Scientist: Which surface of the target does the binder cover?

Colleague: Mostly a charged helical face, plus neighboring loops and strands, on a YCII-related domain-containing protein from a Nitrososphaeria archaeon.

Scientist: The target sequence is MGMEQHYYVVILEPVGDQSEAAKHRAEHLAYLEEQKRRGKLLLGGRFTDGSGGMYILLVSDRTEAEEIANKDPYCRLGFRAPKIKEWERTF

The starting antibody Fv is VH: EVQLEESGPELVRPGTSVKISCKASGYTSDTLKIGWVKQRPGHGFEWIGDIYVSYGSATNNEKFRGKAILTADTSSSTAYMQLSSLTSEDSAVYFCARRNLIILGFDYWGQGTSVTVSS VL: DIVLTQAAFSNPVTLGASASISCRSSKSLVAFNGVNNLYWYLQKPGQSPQLLIYQASNRASGAPDRFSGSGSGTDFTLRISRVEAEDVGVYYCAQNSERPDTFGGGTKLEIK

How should I read the results?

Colleague: All structures and binding outcomes are predictions from modeled interfaces, not measurements. Numbering runs sequentially along each chain. Antibody residues are marked heavy or light, and the rest are the target's.

Scientist: Light Asn96 in CDR-L3 only grazes Arg37. What does Asn96Phe do?

Colleague: Predicted binding is improved, making this the current lead. Phe96 forms a backbone hydrogen bond to Arg37, and light Asp101 gains a salt bridge to that arginine. The ring may help by settling the loop.

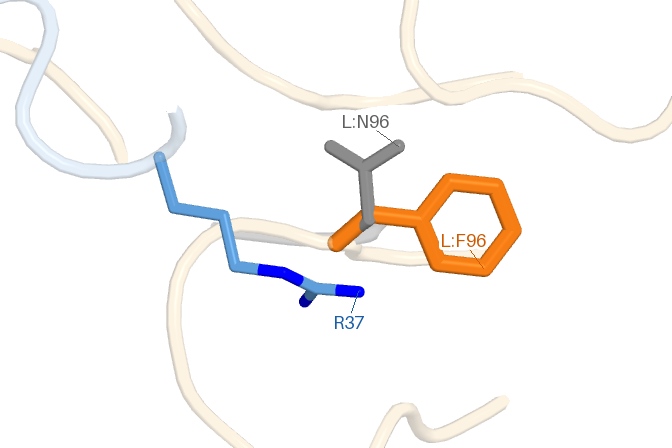
Light Asn96Phe beside Arg37, with the old side chain gray, the new one orange and target residues blue. In every panel, a dashed line is a polar contact in that particular model; the text counts only contacts that most of the models share.

Scientist: Neighboring light Ser97 also brushes Arg37. How about Ser97Glu?

Colleague: Predicted binding is essentially unchanged, so the current lead stays. Glutamate hardly reaches Arg37 either. Elsewhere, heavy Asp30 gains salt bridges to Arg25 and Arg46 while some packing is lost.

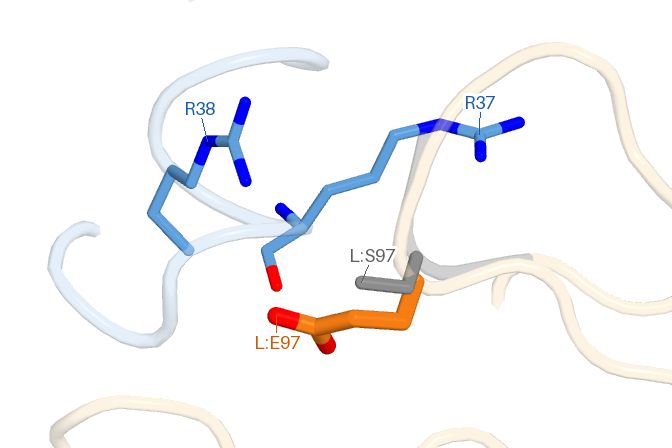
Light Ser97Glu with Arg37 and Arg38.

Scientist: Heavy Tyr55 in CDR-H2 rests against Arg25, Leu29 and Arg46. And Tyr55Arg?

Colleague: That swap is computed to be unfavorable and is dropped. Arginine keeps only the packing on Arg25 and brings positive charge near Arg25 and Arg46, which probably repel it.

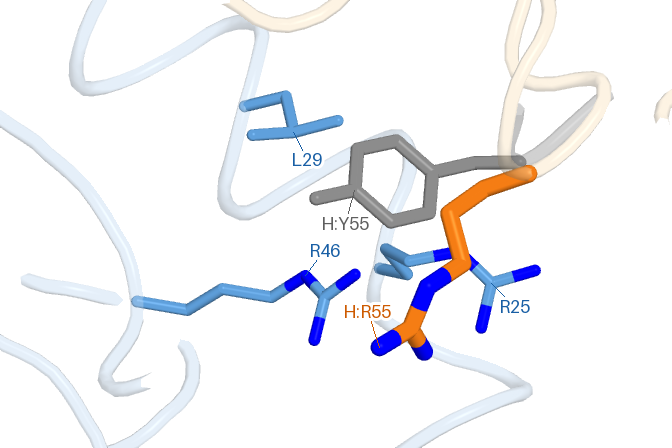
Heavy Tyr55Arg with Arg25, Leu29 and Arg46.

Scientist: Light Asn33 in CDR-L1 lies against the loop residue Gly39. What happens with Asn33Leu?

Colleague: It is predicted to impair binding severely. The complex has no reliable placement, so I can't describe new contacts. A bulkier, nonpolar side chain may fit poorly so close to the target's backbone.

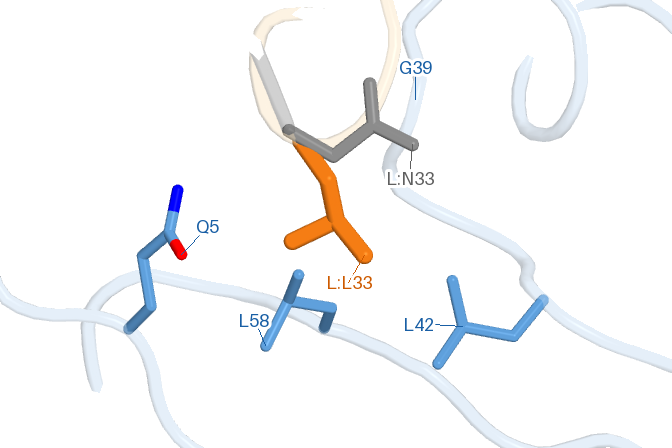
Light Asn33Leu laid onto the earlier design's pose, with Gln5, Gly39, Leu42 and Leu58.

Scientist: And Asn33Thr, at that same light-chain contact with Gly39?

Colleague: This design is also far inferior by the score. Threonine still touches Gly39, but light Ala31 loses its packing on Arg38, and light Arg99 its packing on Glu33. Since a small polar replacement fares badly too, the loop may depend on asparagine's particular shape and hydrogen bonding.

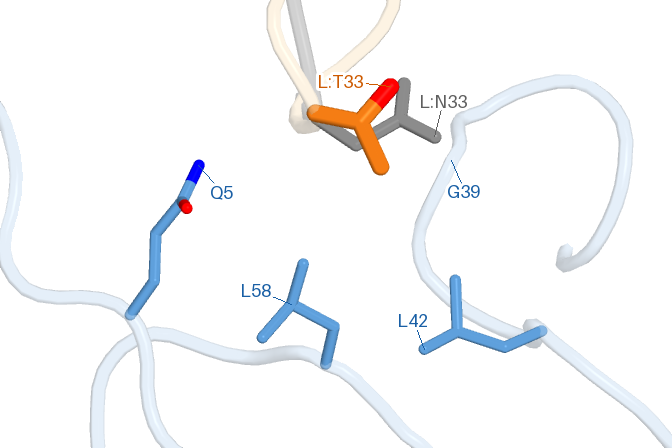
Light Asn33Thr with Gln5, Gly39, Leu42 and Leu58.

Scientist: Light Phe32 packs against Gln5, Lys40, Leu58 and Val59, with backbone hydrogen bonds to Gln5 and Arg38. What about Phe32Gln?

Colleague: The design is predicted to bind more tightly and becomes the current lead. Glutamine keeps those hydrogen bonds and the Lys40 contact but leaves Leu58 and Val59. A polar side chain may suit this edge better. Heavy Asp30 also pairs with Arg25 and Arg46, though that happens with light Ser97Glu without a net gain.

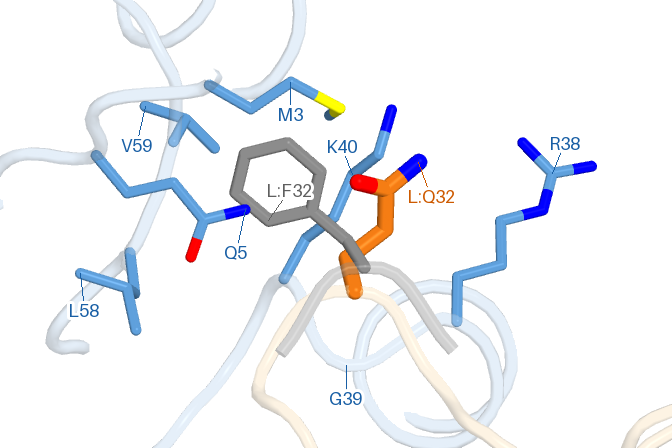
Light Phe32Gln with Met3, Gln5, Arg38, Gly39, Lys40, Leu58 and Val59.

Scientist: Light Arg99 in CDR-L3 forms salt bridges with Glu33 and Glu34 and leans on the like-charged Arg37. Does Arg99Tyr matter?

Colleague: Predicted binding is about level, and arginine stays. Tyrosine hydrogen-bonds to Glu33 and Arg37 and still packs on the latter. Those bonds and reduced repulsion may offset the lost salt bridges.

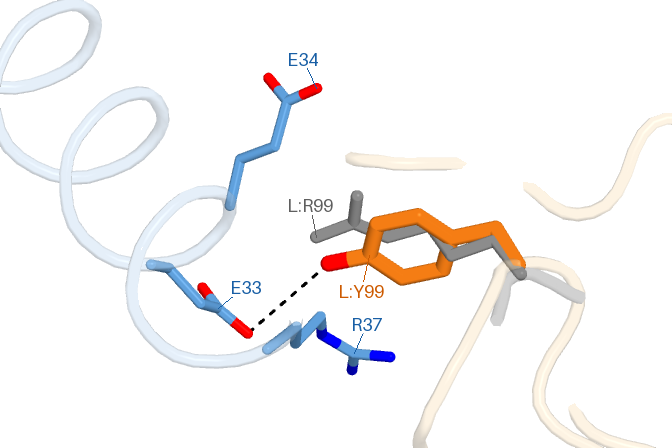
Light Arg99Tyr with Glu33, Glu34 and Arg37.

Scientist: Heavy Ile102 in CDR-H3 makes a backbone hydrogen bond to Lys36. What follows from Ile102Phe?

Colleague: The score barely moves, so isoleucine remains. The bond persists and the ring adds no contact, suggesting the side chain matters little here.

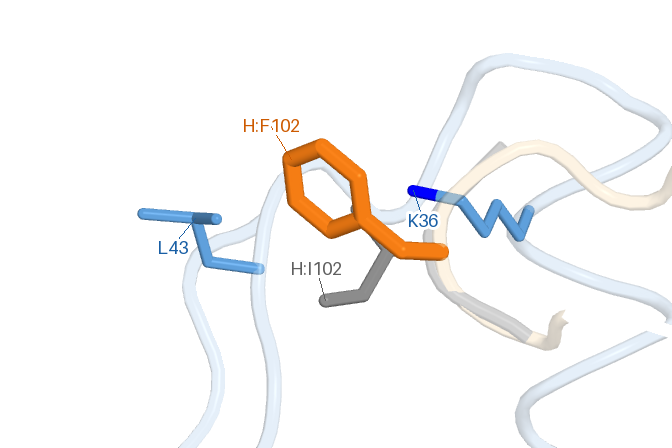
Heavy Ile102Phe with Lys36 and Leu43.

Scientist: In the same loop, heavy Leu104 packs against Lys36 and Arg37. And Leu104Phe?

Colleague: Predicted binding is reduced, and leucine is kept. The ring reaches Glu33 as well, and light Gln32 gains a hydrogen bond to the Leu58 backbone, but heavy Ile102 loses its bond to Lys36. The extra bulk may nudge CDR-H3 out of position.

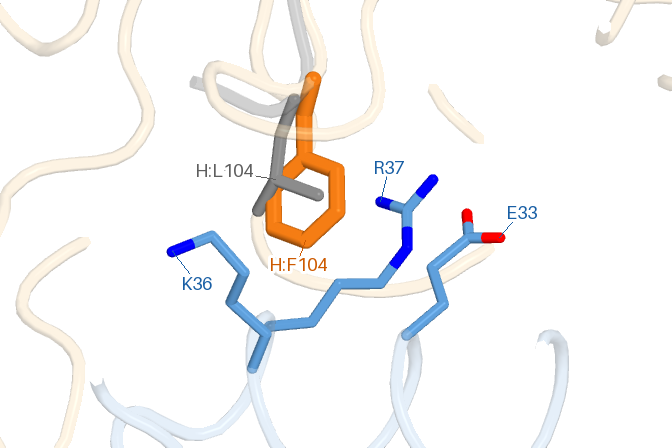
Heavy Leu104Phe with Glu33, Lys36 and Arg37.

Scientist: Back at light Arg99, between its Glu33 and Glu34 partners and Arg37, what does Arg99Lys do?

Colleague: It leaves predicted binding much the same and isn't adopted. Lysine lacks the salt bridges yet still lies against Arg37, like charge included. So those bridges seem dispensable, while packing on Arg37 is common to arginine, tyrosine and lysine.

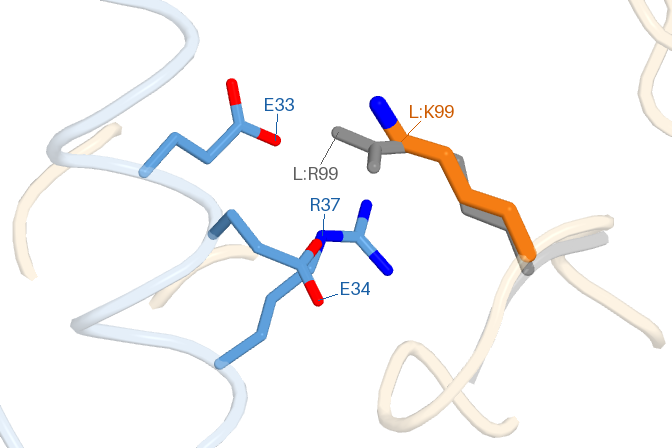
Light Arg99Lys with Glu33, Glu34 and Arg37.

Scientist: Heavy Tyr52 in CDR-H2 sits on Leu29. How does Tyr52Phe fare?

Colleague: It is computed to be favorable and gives us a new current lead. Phenylalanine covers both Leu29 and Ala30, while heavy Leu104 gains packing on Glu33, and light Gln32 on Gln5. Without the hydroxyl, the ring probably settles better onto this nonpolar patch of helix.

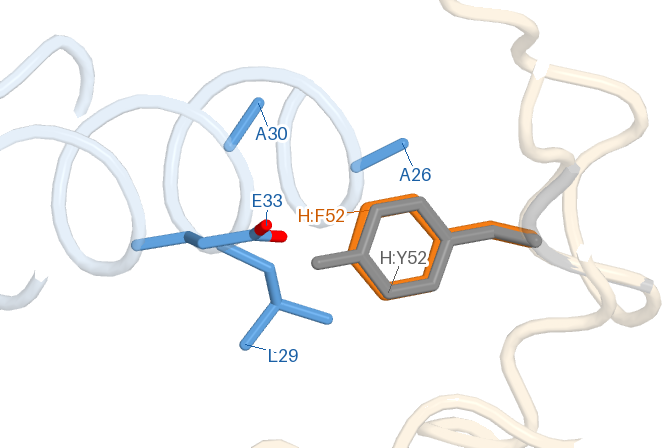
Heavy Tyr52Phe with Ala26, Leu29, Ala30 and Glu33.

Scientist: With heavy Phe52 on Leu29 and Ala30, what about Phe52Val?

Colleague: That design is predicted to bind far more weakly, so phenylalanine stays. Valine holds no stable contact with the target. It is nonpolar too, but apparently too short to reach.

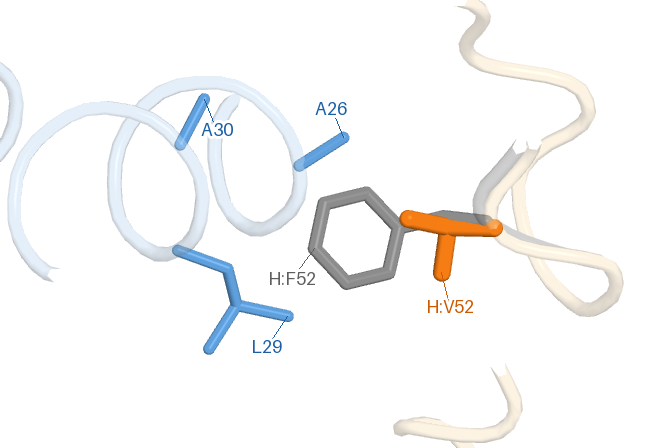
Heavy Phe52Val with Ala26, Leu29 and Ala30.

Scientist: Light Gln32 now touches Gln5, Gly39 and Lys40, keeping its backbone hydrogen bonds to Gln5 and Arg38. And Gln32Asn?

Colleague: Predicted binding is about the same, and glutamine is retained. Asparagine bonds to Gln5 and Arg38 and adds hydrogen bonds to the backbones of Gly39 and Leu58, while light Arg99 loses its bridge to Glu34. Either amide seems to suit the site.

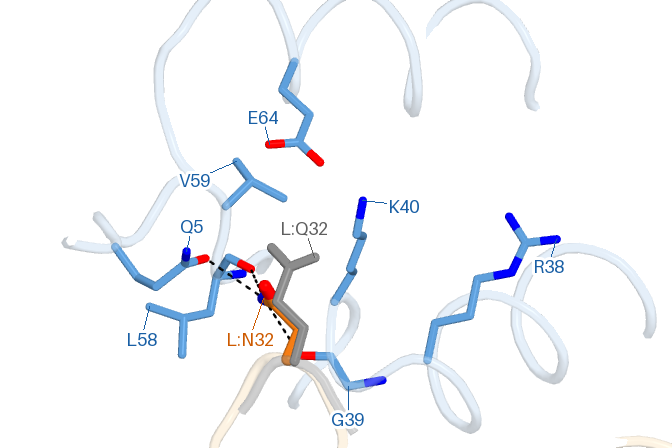
Light Gln32Asn with Gln5, Arg38, Gly39, Lys40, Leu58, Val59 and Glu64.

Scientist: Light Asp101 in CDR-L3 has that salt bridge to Arg37. What does Asp101Asn do?

Colleague: Predicted binding is sharply reduced, with no trustworthy pose to inspect. The swap removes charge while nearly preserving shape, so the charge is probably what counts. It may also offset heavy Arg99 and light Arg99, both near Arg37.

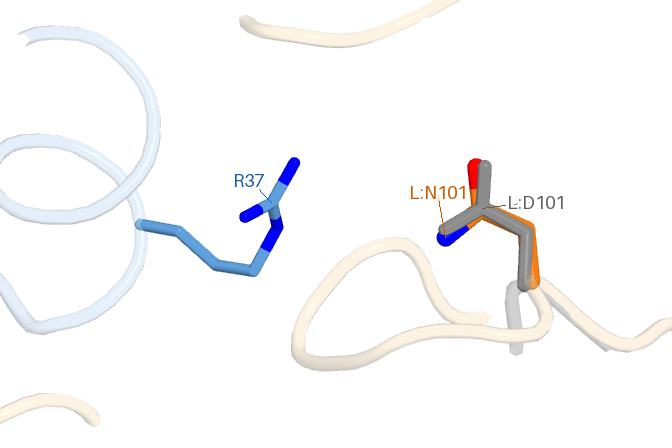
Light Asp101Asn with Arg37.

Scientist: Light Ser97 still only skims Arg37. How about Ser97Ala?

Colleague: Predicted binding is effectively unchanged, and serine stays. Alanine is just as peripheral, so the hydroxyl appears unnecessary.

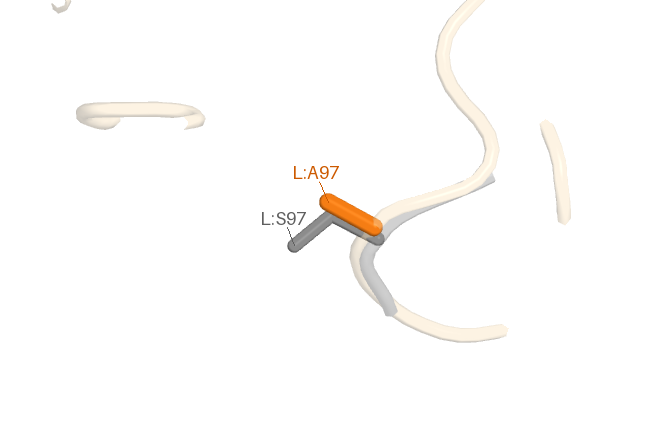
Light Ser97Ala, with no target residue close enough to be drawn.

Scientist: And light Ser97Val, at that same glancing contact with Arg37?

Colleague: It is inferior by the score and is set aside. Valine scarcely meets Arg37, so the contacts don't explain this. Since alanine and glutamate are tolerated, branching next to the backbone might disturb the loop.

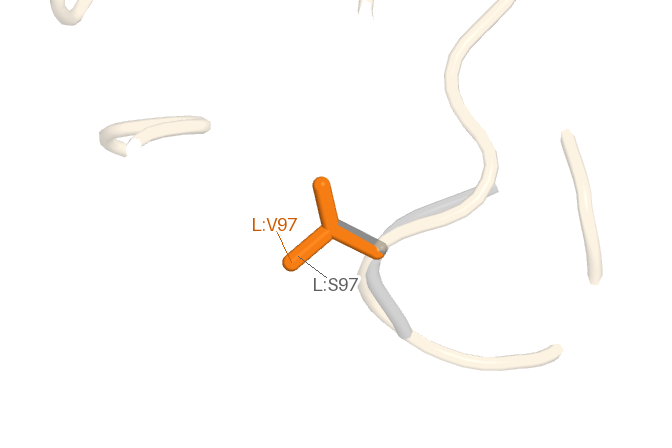
Light Ser97Val, with no target residue close enough to be drawn.

Scientist: Which design comes out best overall?

Colleague: The one with light Asn96Phe + light Phe32Gln + heavy Tyr52Phe. It is predicted to bind far more tightly than the start, with a confidently modeled interface.

Its sequences are VH: EVQLEESGPELVRPGTSVKISCKASGYTSDTLKIGWVKQRPGHGFEWIGDIFVSYGSATNNEKFRGKAILTADTSSSTAYMQLSSLTSEDSAVYFCARRNLIILGFDYWGQGTSVTVSS VL: DIVLTQAAFSNPVTLGASASISCRSSKSLVAQNGVNNLYWYLQKPGQSPQLLIYQASNRASGAPDRFSGSGSGTDFTLRISRVEAEDVGVYYCAQFSERPDTFGGGTKLEIK

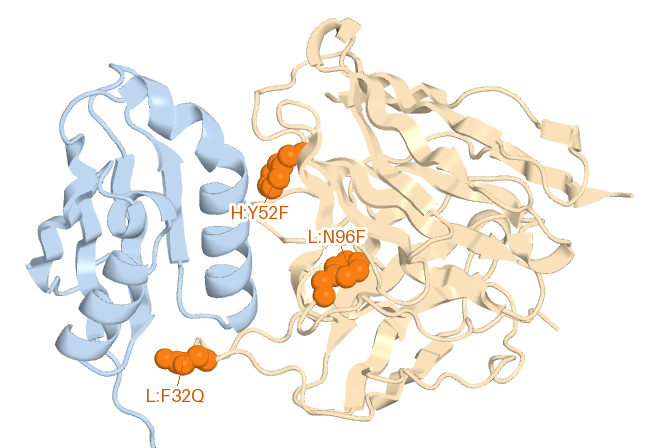
The whole final complex, with the target pale blue, the binder pale orange and side chains that differ from the start as orange spheres.

Scientist: So what does this target want from a binder?

Colleague: Around Arg37, the predictions favor a negative charge at light 101, phenylalanine at light 96 and leucine at heavy 104. On Leu29 and Ala30, they favor a nonpolar ring at heavy 52. Along the Gly39 loop, they favor glutamine or asparagine at light 32 and asparagine at light 33. Near Arg25, tyrosine serves at heavy 55. Heavy Asp30 pairs with Arg25 and Arg46, and heavy Lys33 with Glu33, though no swap tests either. Light 99 and heavy 102 tolerate the alternatives tried.

The predictions argue against positive charge at heavy 55, a short side chain at heavy 52, a ring at heavy 104, leucine or threonine at light 33, valine at light 97, and neutralizing light Asp101.